Designing a minibinder for a Streptomyces winged helix-turn-helix protein

A tyrosine on a β-strand offers a binder both an aromatic face and a hydroxyl group. It lies among valines, an isoleucine, a proline, an aspartate and a lysine on our target, a winged helix-turn-helix domain-containing protein from Streptomyces. All structures and binding effects here come from models, and experiments might disagree.

Target sequence: MAEDQEWRPDPASRIYVYVQIAEHISDQIRAGSLPVGARLASEPDLAAHYGVGINTLRRAIRELRERGIADTVPAKGTYVIAMPESSTGE

Starting binder, 67 residues: HNMSEEERRERRRRKEGLRALILYFLEILREYWEMAKRAGGEERRELMRKIREIQRIIRKILRQLAQ

In silico complex, binder last:
Amino acid sequence: MAEDQEWRPDPASRIYVYVQIAEHISDQIRAGSLPVGARLASEPDLAAHYGVGINTLRRAIRELRERGIADTVPAKGTYVIAMPESSTGE
Amino acid sequence: HNMSEEERRERRRRKEGLRALILYFLEILREYWEMAKRAGGEERRELMRKIREIQRIIRKILRQLAQ
Repeated sequence: MAEDQEWRPDPASRIYVYVQIAEHISDQIRAGSLPVGARLASEPDLAAHYGVGINTLRRAIRELRERGIADTVPAKGTYVIAMPESSTGE
Repeated sequence: HNMSEEERRERRRRKEGLRALILYFLEILREYWEMAKRAGGEERRELMRKIREIQRIIRKILRQLAQ
């Protein structure tokens, strides 16, 4: 049987991997599968999920924080605190 | 603007989620404040940094609720 297919970032893309991950998470929030107010999976679990190193995943989380979409409570986790702006292109 | 009933429900759910999150963060603040009262030196400074960070996040959420 084929493995379950999951979205993975494309390292050959012109878009940085951490940006791709941040946008994928934002798409989940827009779709409602990751609701506003929810806690994200741990950084190690997310890194394993996307098949990236922990530093790349941490950079993706920092991108979400910089956009105001998520924020991190030390020792407690990262939480969705706003709906991402509409994806109107780039 | 004319919002559909489904859009109003979704907005209510988002605000309810944010309010619940504020209550959760306020409880964490109470916990950290109690620990900080008993701590000294580096541990107290670290707890105060965490308190300030949570307060900053609460302010962001309050701004979202005001929209």

Two binder helices face the site. Helix 1 runs past the target's V36, Y79 and K76, helix 2 passes its D71 and A82, and both reach its V73, P74 and I81. Each trial mutates the incumbent, the best design so far, and is compared with it.

1. What does F25Y, in helix 1, do to binding? Result: a large predicted loss. F25 lies against the target's V73 and Y79, whereas the variant cannot be placed reliably. The added hydroxyl may be crowded or lack a partner in this nonpolar spot.

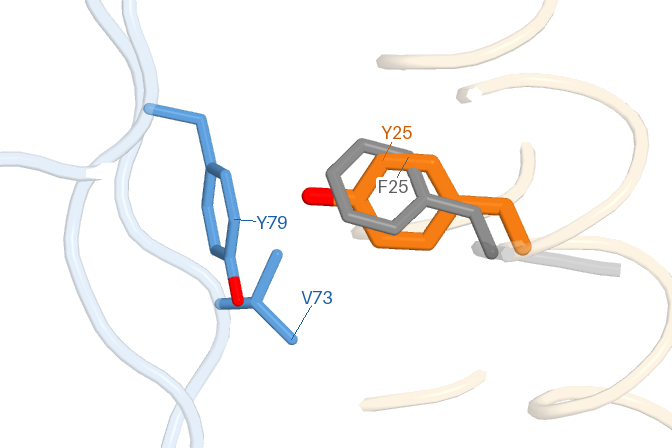
F25Y overlaid on the earlier pose near target V73 and Y79, with the old side chain gray, the new one orange and target residues blue. Only one of the repeated predictions is pictured each time, with dashes for its possible hydrogen bonds; the description keeps to bonds found in a majority of the models.

2. How does I54Q, in helix 2, fare? Result: it is predicted to be damaging. I54 rests on the target's V73, and with glutamine the binding position becomes uncertain. A polar amide is probably a poor match for valine's methyl groups.

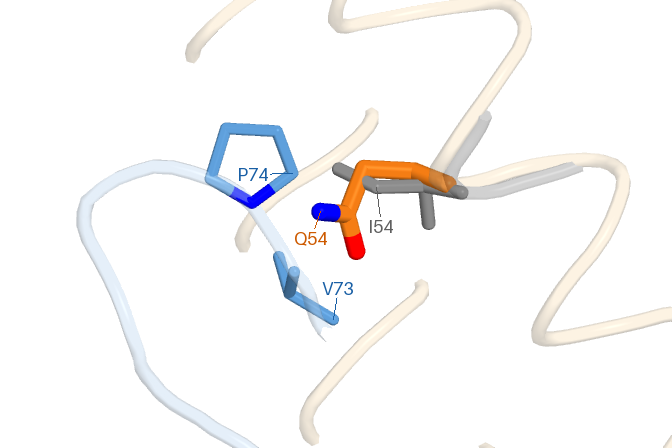
I54Q overlaid on the earlier pose, with target V73 and P74.

3. What follows from I28W, in helix 1? Result: a predicted loss. I28 leans on the target's K76, whose long carbon chain can serve as a nonpolar surface. Tryptophan leaves the model unsure of the complex, perhaps because its double ring needs more room.

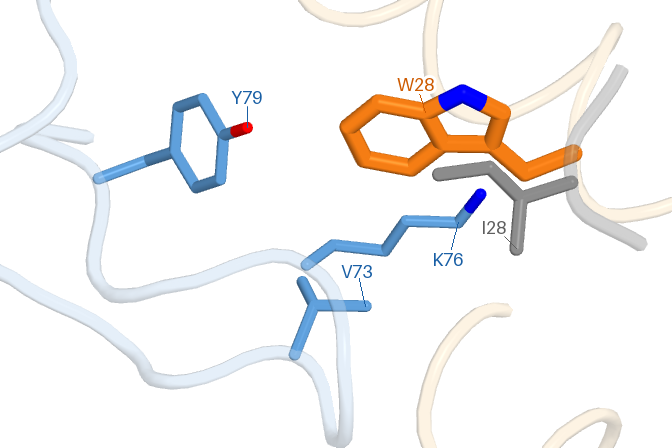
I28W with target V73, K76 and Y79.

4. What about the charge reversal E31R, in helix 1? Result: this mutation is predicted to be damaging. E31 only grazes the target's K76, yet the variant has no dependable placement. Since charges act at a distance, arginine may repel a lysine that glutamate attracts.

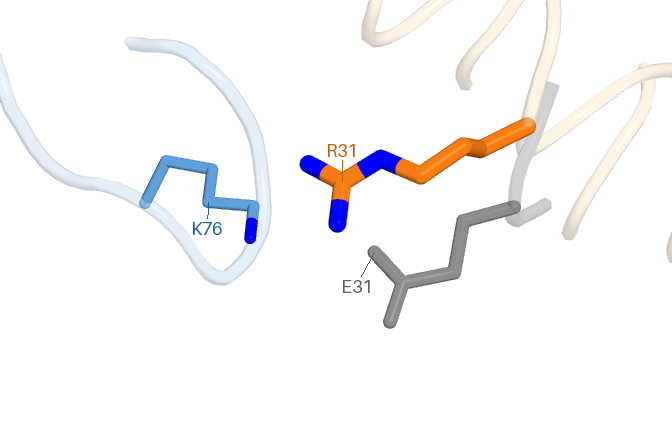
E31R with target K76.

5. How does R14I, early in helix 1, compare? Result: a predicted gain, and the variant becomes the incumbent. R14 touches the target's V36; isoleucine keeps that contact and also reaches the target's M83. These nonpolar loop residues plausibly prefer a hydrocarbon neighbor to a charged one.

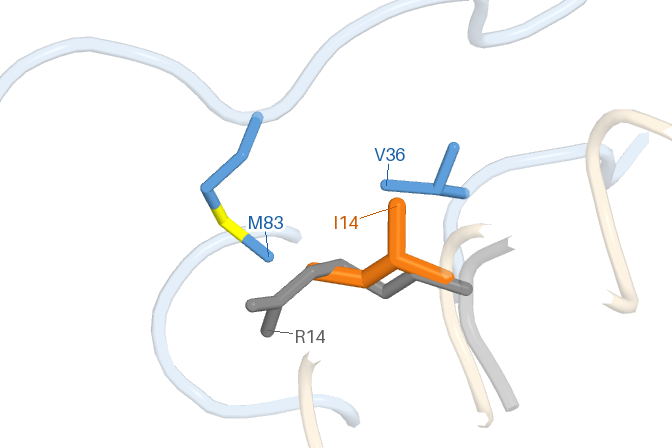
R14I with target V36 and M83.

6. What comes of Q64N, near the end of helix 2? Result: it is predicted to be advantageous and is carried forward. Q64 rests against the target's A82, while N64 hydrogen-bonds to the backbone of the target's I81. Being one carbon shorter seems to put the amide in the right place.

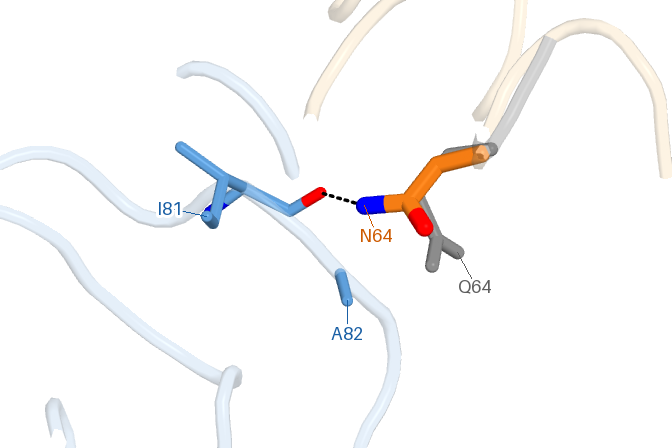
Q64N with target I81 and A82.

7. What is the effect of K50M, in helix 2? Result: it is predicted to be tolerated, without benefit, so K50 stays. Both side chains lie against the target's P74, suggesting that the contact needs no charge. The binder's Y32 regains a hydrogen bond to the P74 backbone, present at the start but since lost, with no evident payoff.

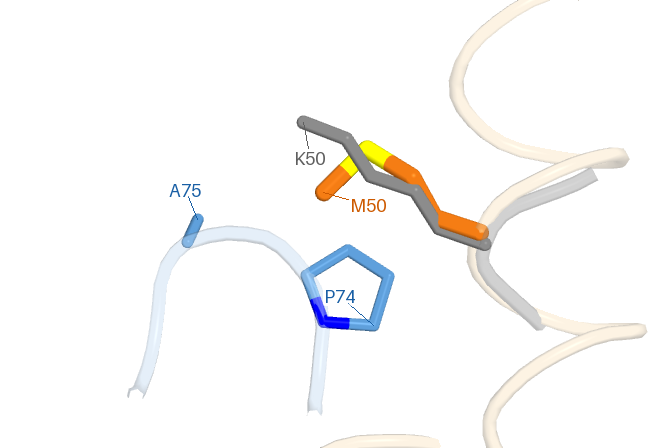
K50M with target P74 and A75.

8. How do I57V and N64Q, both in helix 2, fare together? Result: a predicted loss. V57 still touches the target's D71, but Q64 gives up the backbone hydrogen bond to the target's I81 and returns to its A82. Undoing trial 6 could explain the outcome, so valine's own effect remains unknown.

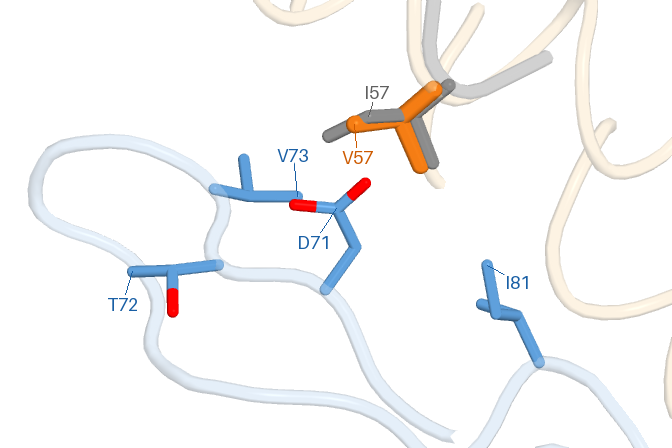
I57V with target D71, T72, V73 and I81.

9. What does L26K, in helix 1, do? Result: predicted binding is essentially unchanged, and L26 stays. Neither residue makes lasting contact with the target, which probably explains why so different a side chain is accepted.

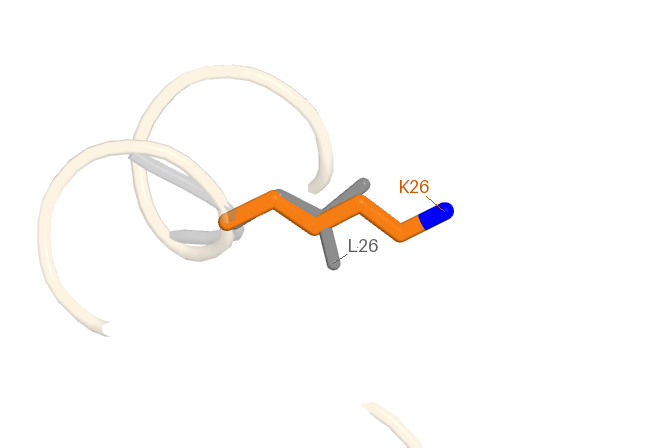
L26K, with no target residue near enough to draw.

10. How does I28R, in helix 1, turn out? Result: it is predicted to be severely damaging. The binder shifts to another pose, where R28 forms a salt bridge with the target's D71 in place of isoleucine's contact with the target's K76. Like tryptophan, arginine may be too large for the original spot, and it would also repel the lysine. A new salt bridge need not compensate for a disturbed interface.

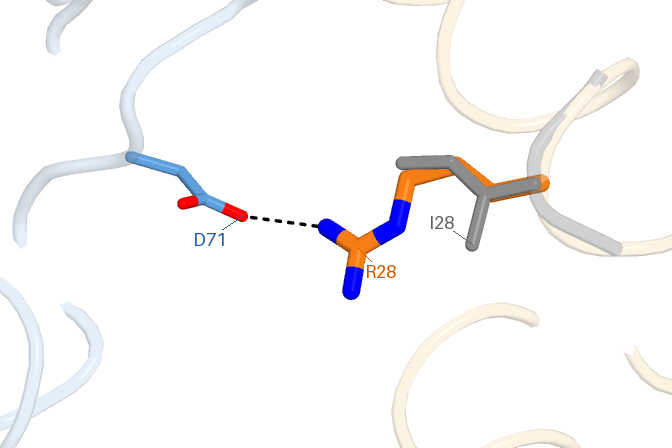
I28R with target D71, the old binder overlaid on the new pose.

11. What happens with I54V, in helix 2? Result: no appreciable predicted gain or loss, so I54 stays. The shorter valine only brushes the target's V73. Set beside trial 2, this suggests that nonpolar character matters more here than a snug fit.

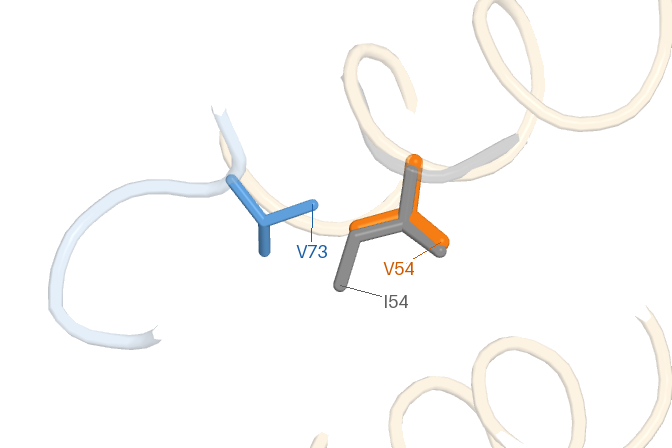
I54V with target V73.

12. What is the outcome of L21A, in helix 1? Result: the predicted loss is large. L21 sits against the target's G37 and Y79, while alanine loses the tyrosine and scarcely reaches the glycine. Trimming the side chain likely leaves a gap beside the ring.

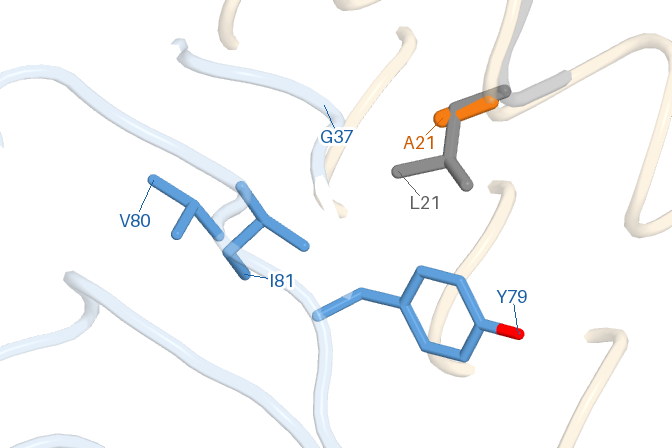
L21A with target G37, Y79, V80 and I81.

13. How do I14V in helix 1 and N64L in helix 2 perform together? Result: the pair is predicted to be damaging. The pose changes, and neither new residue keeps a steady hold on the target. Valine may be too short to reach the target's V36 and M83, and leucine's side chain cannot hydrogen-bond to the target's I81 backbone. Either or both could be responsible.

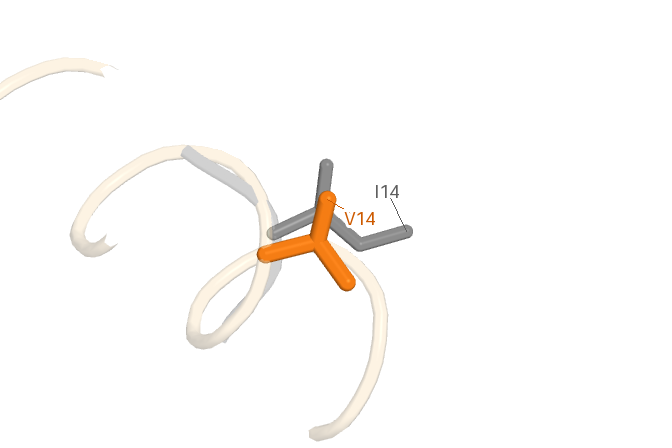
I14V, the old binder overlaid on the new pose, with no target residue near enough to draw.

14. What do L21Y and Y24N, both in helix 1, bring? Result: a large predicted loss. L21 and Y24 both press on the target's Y79, and the variant yields no trustworthy complex. Tyrosine may crowd position 21 by the target's G37, while asparagine removes an aromatic surface at 24, but the effects cannot be separated.

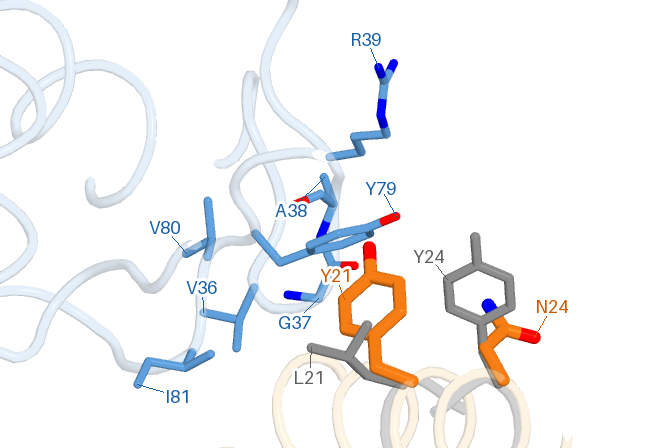
L21Y and Y24N overlaid on the earlier pose, with target residues including G37, Y79 and I81.

15. Where does I54L, in helix 2, leave the design? Result: the mutation is predicted to be tolerated, with no advantage, and I54 remains. Leucine preserves the contact with the target's V73. Branching apparently matters little here while the side chain stays aliphatic.

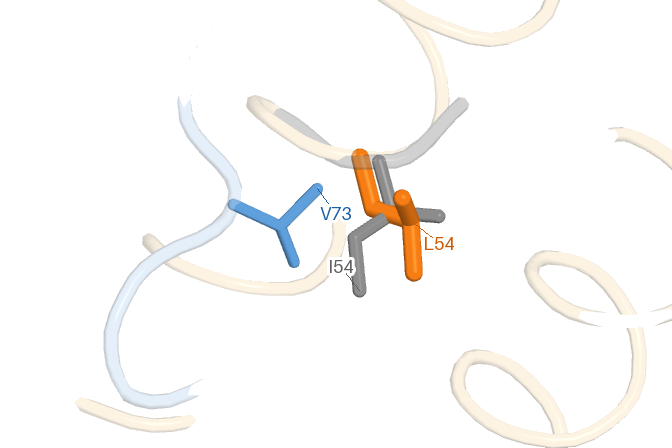
I54L with target V73.

16. What do F25L in helix 1 and K50M in helix 2 do together? Result: a predicted gain, and both are kept. L25 retains the target's V73 but leaves its Y79, and M50 stays on its P74. That proline also gains a contact from the binder's I54 and a backbone hydrogen bond from the binder's Y32. K50M alone was neutral, which points to F25L or the combination; a smaller side chain at 25 may let the helices settle more closely.

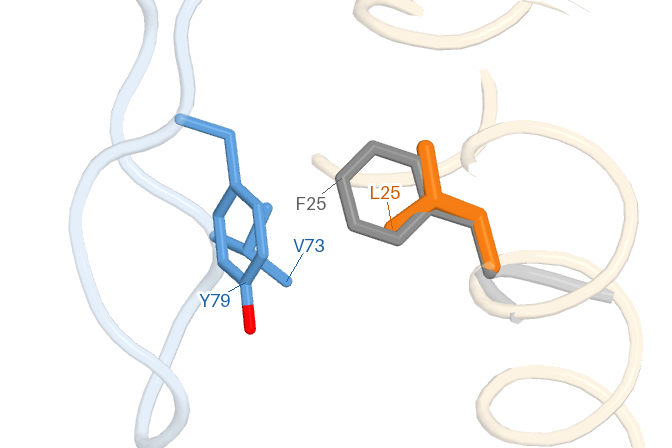
F25L with target V73 and Y79.

The best design carries R14I, F25L, K50M and Q64N. It has a confidently modelled interface and a large predicted gain over the start.

Final sequence: HNMSEEERRERRRIKEGLRALILYLLEILREYWEMAKRAGGEERRELMRMIREIQRIIRKILRNLAQ

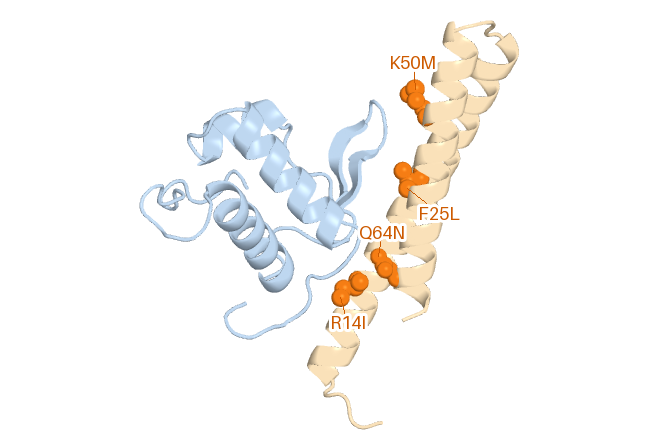
The final complex, with the target pale blue, the binder pale orange and side chains that differ from the start as orange spheres.

What does this target want? The predictions favor a mostly nonpolar binder face with moderately sized side chains: I14 against the target's V36 and M83, L21 against G37 and Y79, L25 against V73, and I28 against K76. Binder position 54, by the target's V73, accepts isoleucine, leucine or valine. The binder's L18, I57 and I61 complete this face, and M50, kept together with L25, covers the target's P74.

Among polar contacts, the predictions favor the binder's short N64 amide at the target's I81 backbone. The final model also has hydrogen bonds from binder Y24 to target Y79 and from binder Y32 to the target's P74 backbone, plus a salt bridge from binder K60 to target D71, though no trial tests these individually. On the binder, the predictions argue against alanine at 21, tyrosine at 25, tryptophan or arginine at 28, arginine at 31, glutamine at 54, and replacing L21 and Y24 together with tyrosine and asparagine.